# A minibinder at the sheet edge of a thioesterase

A phenylalanine juts from a strand of the HGG motif-containing thioesterase from Lamiales, offering its ring to any partner that approaches. Beside it runs a stretch of backbone free to pair with another strand, and a nearby helix presents a glutamate and an arginine. The partner here is a minibinder of 92 residues. Every structure and binding effect described is a computed prediction, not a measurement.

Target sequence: MATAGKNPTTAGTAGENPTAAATKVSEDIPPEYYEAIAGFFNHVGAAKPIKPQHDVKDSFSNLVGGVLKVISIERGKISCLLNVKAPILNGYGGMHGGAVGAVAERVAIACARTVVGEDKDLFLGELSVSYLSAAPHNAEVVIDGNVVRSGRNLTVVAVNFRLKESGRLAFMTRATFYNMPVSSL

Starting binder: GVSVDDDDGIRRFTFPIELDGFPLLVIIIVDLRTRTITVRFIPNYDSFDDDDSDESLRRFLRRYGGNLFERLFQELEKNNPELLAELAFFFF

A model of the two together, with the target as the first chain:
Amino acid sequence: MATAGKNPTTAGTAGENPTAAATKVSEDIPPEYYEAIAGFFNHVGAAKPIKPQHDVKDSFSNLVGGVLKVISIERGKISCLLNVKAPILNGYGGMHGGAVGAVAERVAIACARTVVGEDKDLFLGELSVSYLSAAPHNAEVVIDGNVVRSGRNLTVVAVNFRLKESGRLAFMTRATFYNMPVSSL
Amino acid sequence: GVSVDDDDGIRRFTFPIELDGFPLLVIIIVDLRTRTITVRFIPNYDSFDDDDSDESLRRFLRRYGGNLFERLFQELEKNNPELLAELAFFFF
């Protein structure tokens, strides 16, 4: 499927989806799981470029989505790249701590979706964020989500933020989701 | 009403919020020793009138799934800026 149906089979809007042609997707990801992940990122605006007239007035989620790029998707693992730019800067020229949490939640949901199908909703019950060092303006940040545990009712995802240049762990996060059955519509 | 508990360098803030009619109990735990903020979101089903809880939860998750942490910050900015400033002092 990934080799034969490659990235161009049913392309969405060009350049706006972070899970588009440049993203490496493991062959063990069922197509419906990939579609759910791609739809989620499109919904939260992760692929959208930052627009100057929108970066202050848009919802925080739309702004954050403009700086996040999905690099790879595997079962139980997602890797992203984030550029620390003006819309997510704090007053000291580093990545805003609230943006860390917002990005962590989104990456964690996408990561959980690699092992949890759309027959269950993911309710965020807990998010823990450790602020270990700053991520300065213009830094590239590698963000790795890994499923730590996934059971019938609970999914735990670790999402770690590392400066690409140095490898330094800037933020360490963990999200706990309750997997809630979805009624048919 | 924010409830505050301070024990051994760990501060806990407990308060209800409502996001588009969906009631949540929020617990924010600040641990200065580890520079860690933990946020817990607990649906407050005791606030629902009837059998609306499942439909309300689904509607909430469709709108706020992936955005709950951001919405908490927006809610604090609007309704409890003192708590938000305290959190920002430690970590932001």

The binder's fourth strand pairs with target residues Gly125 to Tyr131. The phenylalanine, target Phe123, lies against binder Leu24, Phe41, Pro43, Leu57 and Leu61, while the start of the binder's second helix meets target Glu105 and Arg106. Each candidate makes several swaps in the working design, meaning the best binder so far, and is compared with it.

## Around the target's Phe123

The first candidate combines Leu24Met, Phe41Glu, Leu68Ile and Glu70Arg, and predicted affinity falls steeply. On the paired strand, Glu41 keeps the backbone hydrogen bond to target Gly125 but gives up the ring's packing against Phe123 and Leu124. In the second helix, Ile68 preserves the leucine's contacts, whereas Arg70 loses the hold on target Phe60, Ser61 and Arg106. Placing a charge in a hydrophobic cluster is a plausible part of the cost.

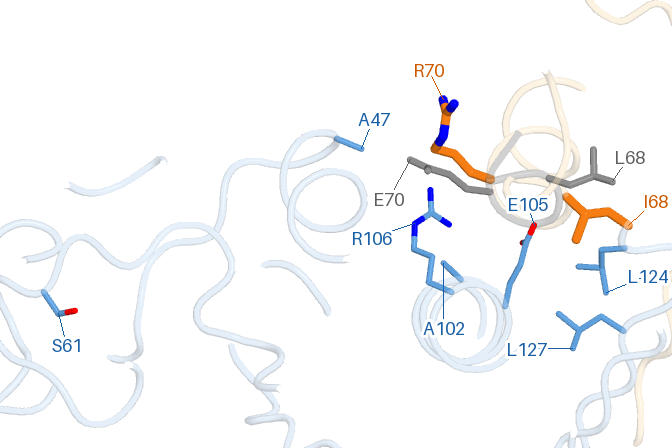
Glu70Arg and Leu68Ile near target Ser61, Glu105, Arg106 and Leu124, with old side chains gray, new ones orange and target residues blue. These views use one predicted model apiece and draw its polar contacts as dashes; the text follows the consensus of the predictions, so the two can differ.

Leu24Tyr, Phe41Ile, Leu61Val and Arg63Gln are together predicted to be harmful. Tyr24 on the binder's third strand and Val61 on its first helix both still reach target Phe123, and Gln63 remains peripheral. Ile41, however, no longer rests on target Phe123 or Leu124, suggesting that hydrophobic character needs a ring's reach at this position.

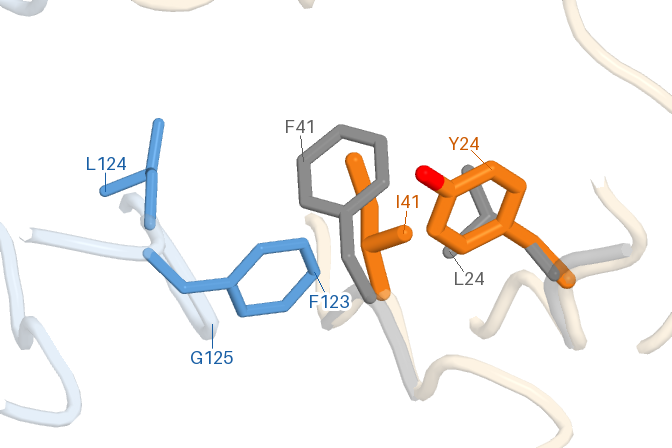
Phe41Ile and Leu24Tyr beside target Phe123, Leu124 and Gly125.

With Leu24Ile, Gly66Ser, Gln74Lys and Asn80Asp, the predicted effect is negative. Ser66, in the loop before the second helix, gains contact with target Phe40, while binder positions 74 and 80 contribute little before or after. Binder Ile24 and Leu57 come away from target Phe123, and binder Asn67 loses its hydrogen bond to target Arg106. No single loss clearly explains the result.

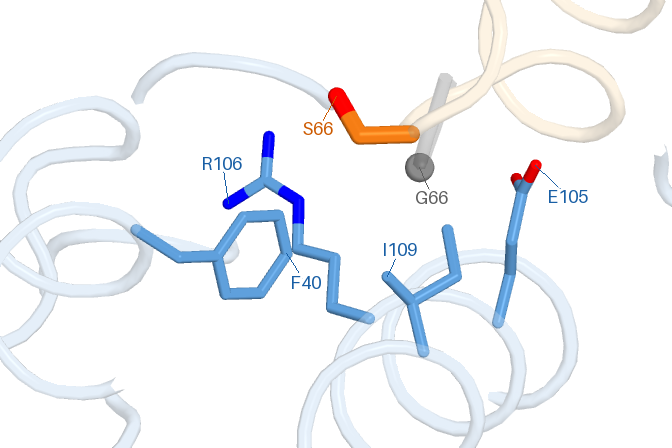
Gly66Ser among target Phe40, Glu105, Arg106 and Ile109.

## The binder's first and second helices

The set Leu24Val, Arg35Met, Phe69Val and Glu70Arg is predicted to be harmless, though it brings no gain. Val24 loses target Phe123, Met35 retains only its backbone pairing with target Tyr131, and Arg70 replaces a salt bridge to target Arg106 with a nearby like charge. Val69 still lies against the target helix, at Gly101, Ala102 and Glu105. Either the lost contacts are dispensable or the valine's fit offsets them.

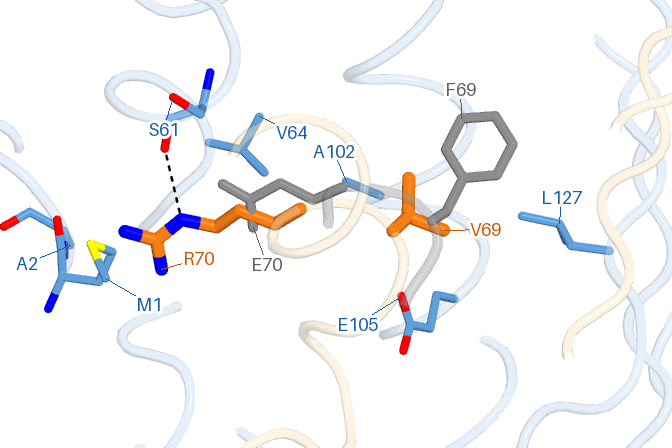
Glu70Arg and Phe69Val with target Ser61, Ala102, Glu105 and Leu127.

Predicted affinity for the combination of Leu24Val, Phe41Leu, Leu61Tyr and Gly66Asn falls. The larger Tyr61 extends to target Met180, and Asn66 settles against target Phe40 and Ile109. Leu41, like the isoleucine before it, fails to cover target Phe123 and Leu124. Since Val24 has already appeared in a tolerated set, the missing ring at binder position 41 is the likelier cause.

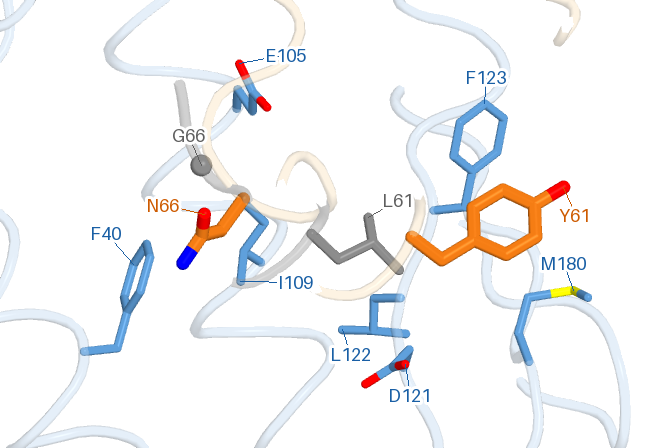
Leu61Tyr and Gly66Asn near target Phe40, Ile109, Phe123 and Met180.

A candidate carrying Thr34Asn, Arg40Leu, Pro43Ala and Phe69Ser has a negative predicted effect. Leu40 still touches target Glu126 but cannot form the arginine's salt bridge. Ser69 adds a hydrogen bond to target Glu105 while abandoning the ring's contacts with Gly98, Gly101 and Leu127. Ala43 stays on target Phe123, and binder Asn34 lies off the interface. The lost charge pair and the vacated nonpolar surface may both contribute.

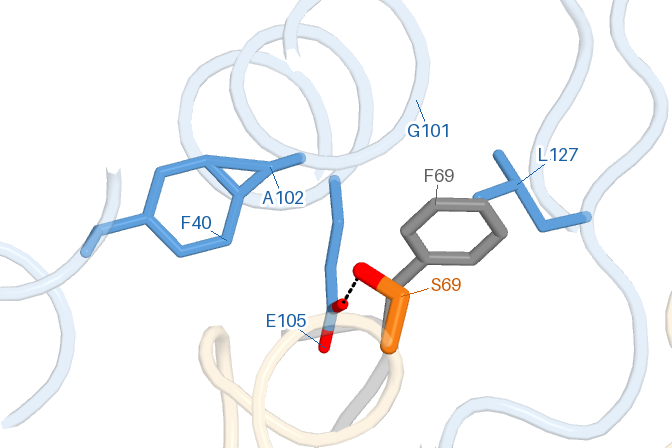
Phe69Ser near target Gly101, Glu105 and Leu127, with the old binder laid onto the new pose.

Leu57Phe, Tyr64His, Leu68Met and Asn80Tyr leave predicted affinity about level. Phe57 takes over the leucine's contacts with target Phe123 and Met180, and the flexible Met68 reaches target Phe123 as well as Leu124. His64 only grazes the target, and Tyr80 stays clear of it. The added packing comes with the loss of the hydrogen bond from binder Asn67 to target Arg106, and the swaps are not kept.

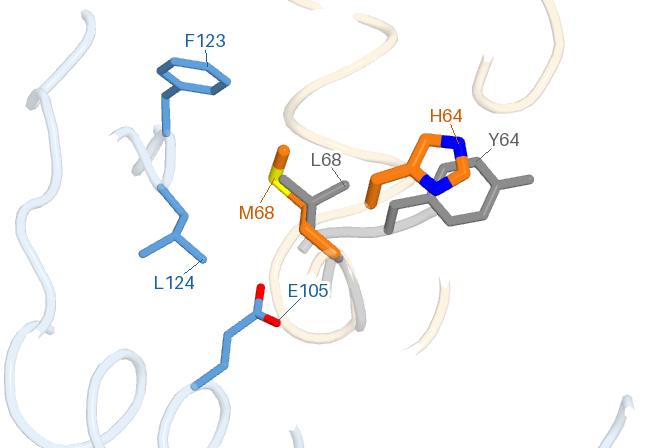
Leu68Met and Tyr64His beside target Glu105, Phe123 and Leu124.

For Arg62Phe, Gly66Trp, Phe69Gly and Glu70Val, the predicted effect is strongly negative. Binder positions 69 and 70 both lose steady contact, and the binder shifts on the target. The new rings at 62 and 66 merely brush the surface. Glycine offers no side chain and tends to loosen a helix, so the second helix may have lost its footing on target Glu105.

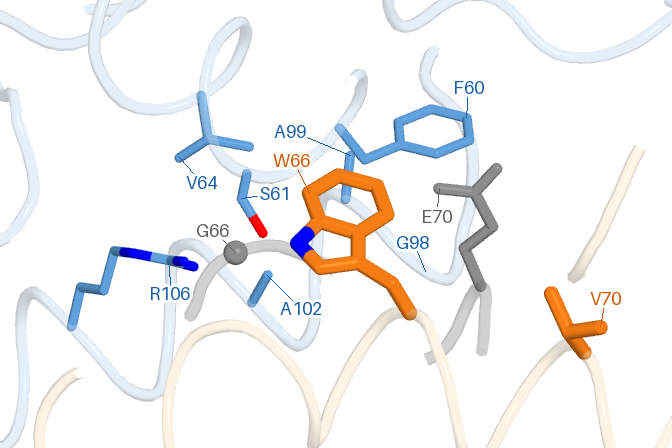
Gly66Trp and Glu70Val near target Phe60, Ser61 and Arg106, with the old binder overlaid on the new pose.

Ile37Tyr, Arg58Gly, Glu70Met and Phe91Tyr are predicted to be harmless as a group, without earning a place. Packing against target Tyr131 fades at binder positions 37 and 91, and position 58 stays marginal. In a shifted pose, Met70 exchanges the glutamate's polar bonds for nonpolar contact with target Phe41, Val44 and Ala46. Again the salt bridge from binder position 70 appears replaceable.

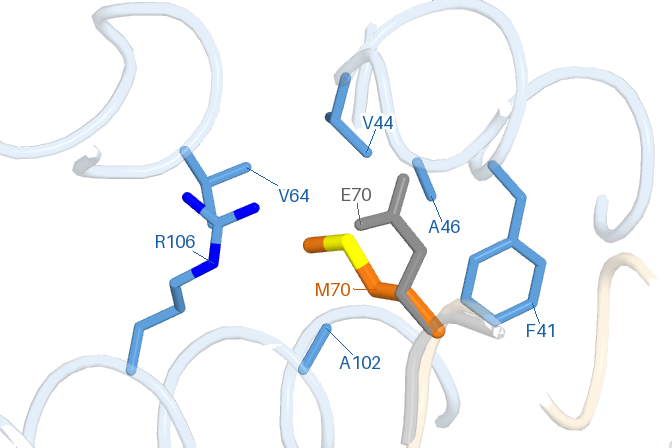
Glu70Met with target Phe41, Val44, Ala46 and Arg106, the old binder superimposed on the new pose.

## The paired strand and the helix beside it

When Arg35Glu, Val39Ile, Phe41Arg and Glu70Leu are made together, predicted affinity falls sharply. All three strand positions keep their backbone hydrogen bonds, and Leu70 finds packing on target Phe60, Ser61 and Ala102. Arg41 loses target Phe123 and Leu124, and hydrogen bonds to target Ser128 and Glu105 disappear elsewhere. Backbone pairing seems insufficient without suitable side chains around it.

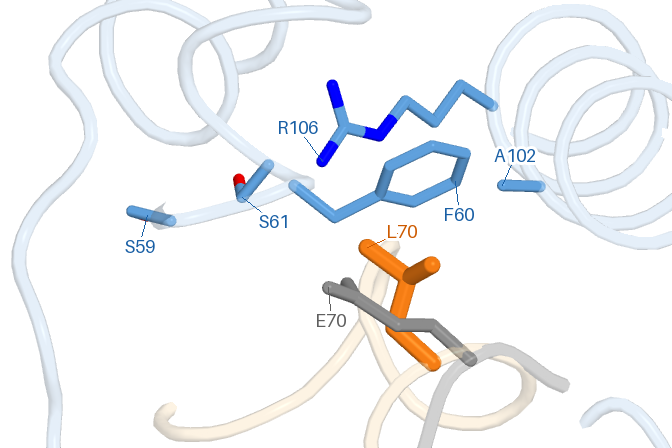
Glu70Leu beside target Phe60, Ser61, Ala102 and Arg106.

The predicted effect of Thr34Ala, Tyr45Asp, Arg62Leu and Phe69Tyr is neutral, so the starting binder remains the working design. The first three positions have little or no contact with the target. Tyr69 gives up target Gly98 but holds Gly101, Leu127 and the backbone bond to Glu105. Together with the valine result, this suggests that binder position 69 accepts different shapes provided they pack.

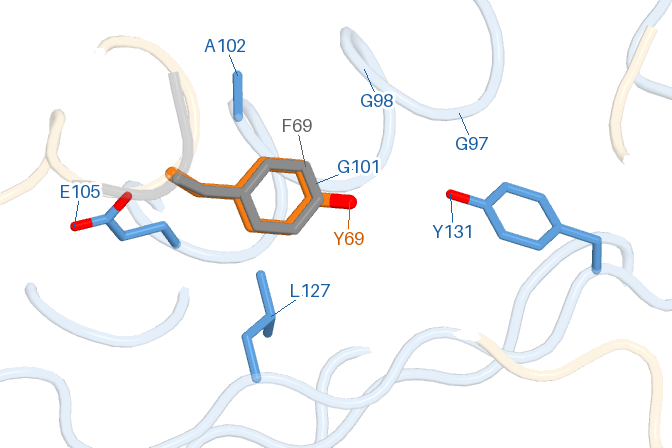
Phe69Tyr among target Gly98, Gly101, Glu105 and Leu127.

With Ile37Leu, Phe41Trp, Asn67Arg and Leu68Met, predicted affinity rises, and all four swaps enter the working design. The broad indole of Trp41 keeps target Phe123 and Leu124 and extends to Glu126 and Leu127. Binder Met68 and Phe60 join the cluster on target Phe123. Leu37 stays paired but loses its packing on target Tyr131, while Arg67 bonds to the backbone of target His43 despite lying near the positive Arg106. Fuller burial of the sheet edge is an attractive explanation, although no candidate isolates the tryptophan.

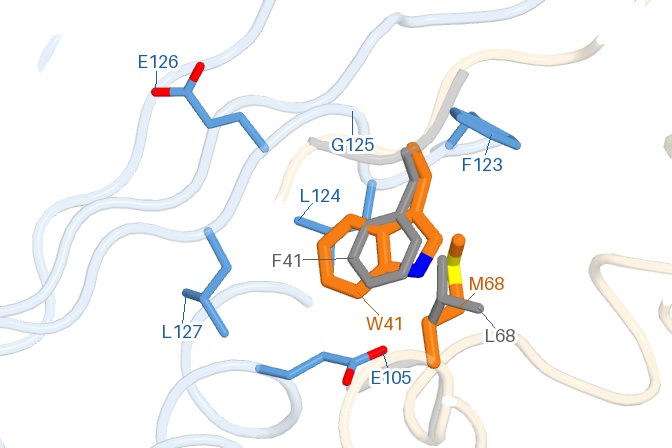
Phe41Trp and Leu68Met against target Glu105 and the strand from Phe123 to Leu127.

Gly65Trp, Met68Tyr, Glu70Phe and Phe92Thr are predicted to be harmful to this new working design. Trp65 gains packing on target Phe40 and Ile109, and Tyr68 keeps the methionine's partners, but Phe70 makes no lasting contact. At the binder's tail, Phe92 covers target His96, Gly97, Gly98 and Tyr131 and bonds through its backbone to Asn90, whereas the smaller threonine touches only target Tyr92. Uncovering that patch may outweigh the gain in the loop.

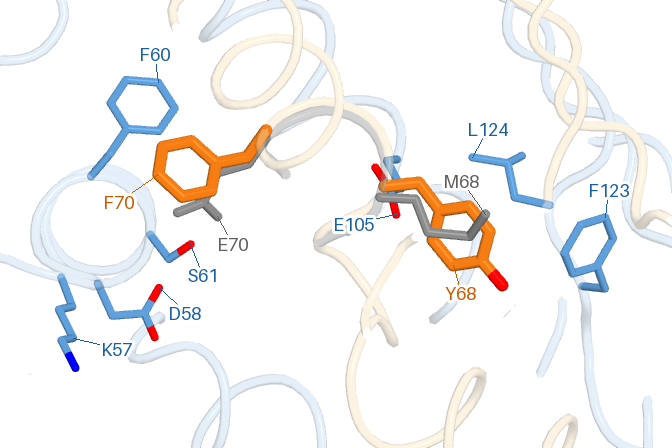
Glu70Phe and Met68Tyr near target Phe60, Ser61, Phe123 and Leu124.

The swaps Leu37Glu, Asp54Glu, Leu61Glu and Arg67Glu have a negative predicted effect. Glu61 leaves target Phe123 and, although it bonds to the backbone of Leu122, brings its charge close to target Asp121. Glu67 loses the bond to target His43, Glu37 keeps its strand pairing, and Glu54 has no steady partner. Repulsion and lost nonpolar cover at binder position 61 offer a reasonable account.

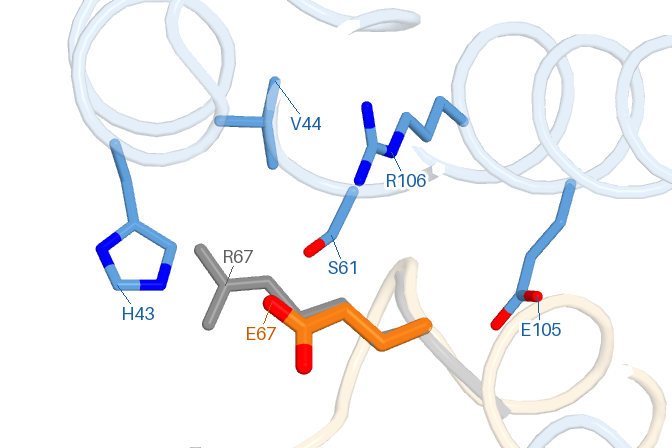
Arg67Glu with target His43, Glu105 and Arg106.

## The central loop and the flanks of the interface

The candidate with Leu24Phe, Gly66Asp, Phe73Met and Asn80Tyr is predicted to be helpful, and it becomes the working design. Phe24 places a ring against target Phe123. Asp66 rests on target Ile109, keeping a backbone bond to Arg106 but losing that to Glu105. Met73 meets target Phe41 in place of Gly98, and Tyr80 remains out of contact.

The pose also shifts. Binder Arg58 now bonds to the backbone of target Pro181, binder Arg62 pairs with target Asp121, and binder Arg67 trades target His43 for Ile50, while binder Leu57 and Phe60 leave the cluster on target Phe123. The benefit may belong to this whole rearrangement.

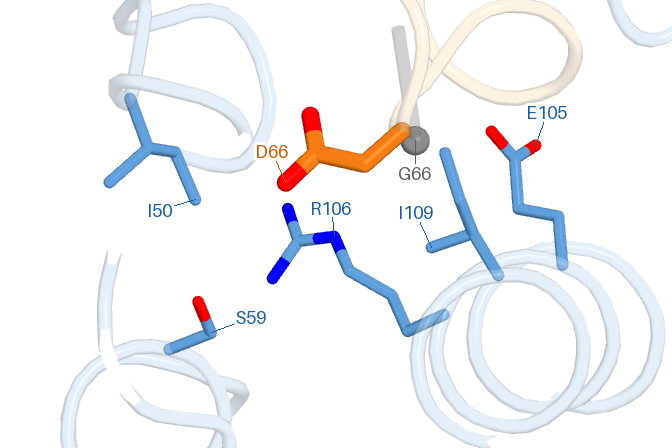
Gly66Asp near target Ile50, Arg106 and Ile109, with the old binder laid onto the new pose.

After Arg11Ala, Leu37Tyr, Leu57His and Arg58Lys, predicted affinity falls a long way. Tyr37 adds packing on target Val129 and Tyr131, and binder position 11 makes no contact in either form. On the first helix, however, the more polar His57 loses target Met180, and Lys58 does not reproduce the bond to target Pro181. The binder moves, perhaps because this flank helps to set its orientation.

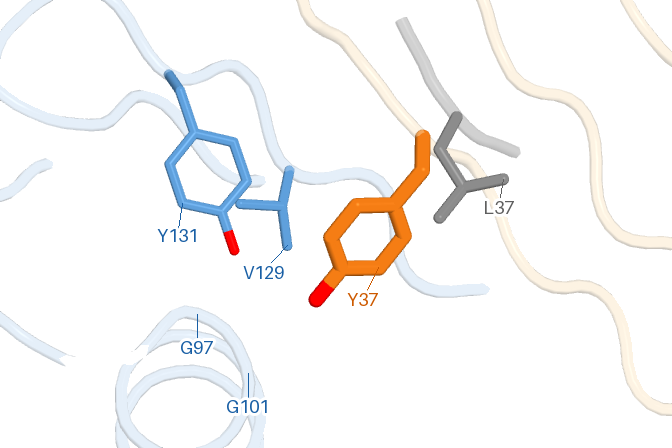
Leu37Tyr beside target Gly97, Gly101, Val129 and Tyr131.

Val39Arg, Trp41Thr, Arg67Thr and Gln74Arg are predicted to be very harmful. Arg39 gains a salt bridge to target Glu105, but the small Thr41 retains only Phe123 among the indole's packing partners. Thr67 loses the arginine's backbone bonds to the target loop from Ala46 to Lys48, and Arg74 gives up target Phe41, Asn42 and Ala47. With the pose displaced, the new charge pair apparently cannot repay such widespread losses.

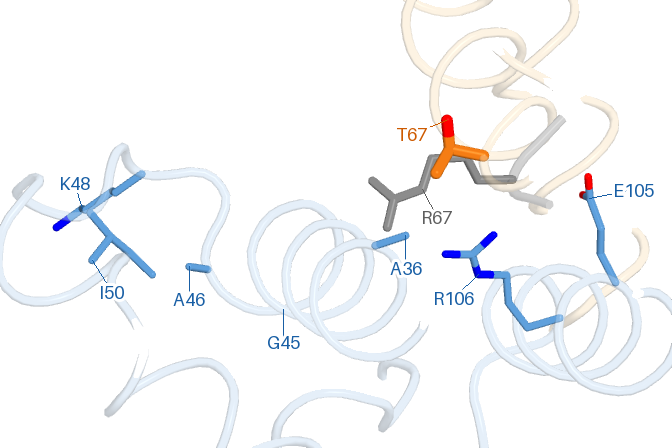
Arg67Thr near target Ala46, Lys48, Ile50 and Arg106.

For Val2Ser, Tyr80Leu, Leu83Asn and Glu86Gln, the predicted effect is negative. Of the replaced residues, only Glu86 on the third helix touches the target, at Val25, and the glutamine loses that contact. The pose shifts, separating binder Arg67 from target Ile50 and binder Glu70 from target Ala46. The swapped residues' own contacts explain little, so the effect may pass through the binder's fold.

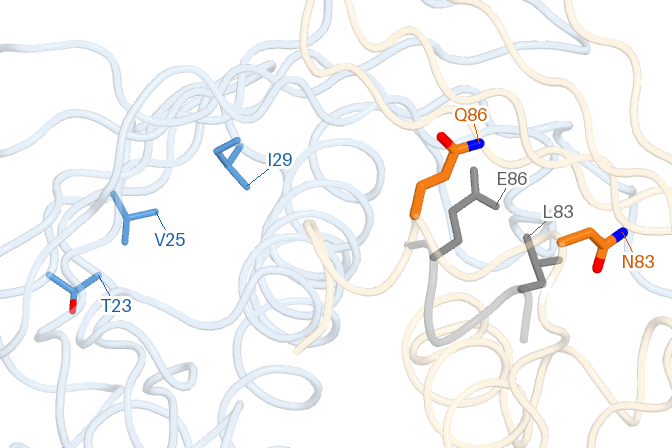
Glu86Gln and Leu83Asn with target Thr23, Val25 and Ile29.

## The interface as a whole

The best design overall carries Ile37Leu, Phe41Trp, Asn67Arg and Leu68Met, followed by Leu24Phe, Gly66Asp, Phe73Met and Asn80Tyr. Its predicted affinity exceeds that of the starting binder, and its interface is modelled with confidence.

Final binder: GVSVDDDDGIRRFTFPIELDGFPFLVIIIVDLRTRTLTVRWIPNYDSFDDDDSDESLRRFLRRYGDRMFERLMQELEKNYPELLAELAFFFF

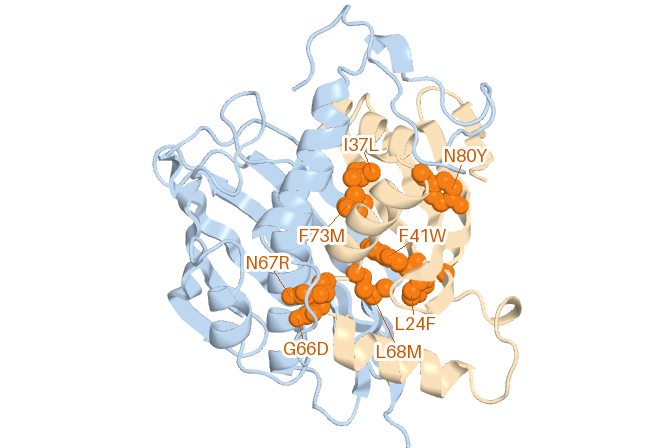
The final complex, with the target pale blue, the binder pale orange and side chains that differ from the start as orange spheres.

The predictions favor a binder strand paired with target Gly125 to Tyr131 and carrying a large aromatic side chain at position 41. Tryptophan appears in the best design, and every candidate with a nonaromatic residue there fares worse, though always alongside other swaps. Hydrophobic residues at binder positions 24, 61 and 68 complete the cover over target Phe123, with some latitude at 24. Position 69 suits a side chain that packs against the target helix, such as phenylalanine, tyrosine or valine, while the backbone there bonds to target Glu105.

Around this core, the favored binder has Arg40 facing target Glu126, Leu57 and Arg58 at target Met180 and Pro181, Arg62 by target Asp121, and a long Arg67 reaching the target loop around Ala47. Its terminal phenylalanine covers the patch around target Gly97, and its position 70 tolerates some variation. The predictions disfavor sets of swaps that put an acid at binder position 61, shrink 69 to serine or glycine, or strip contacts from the flanks, even when a new hydrogen bond or salt bridge appears in exchange.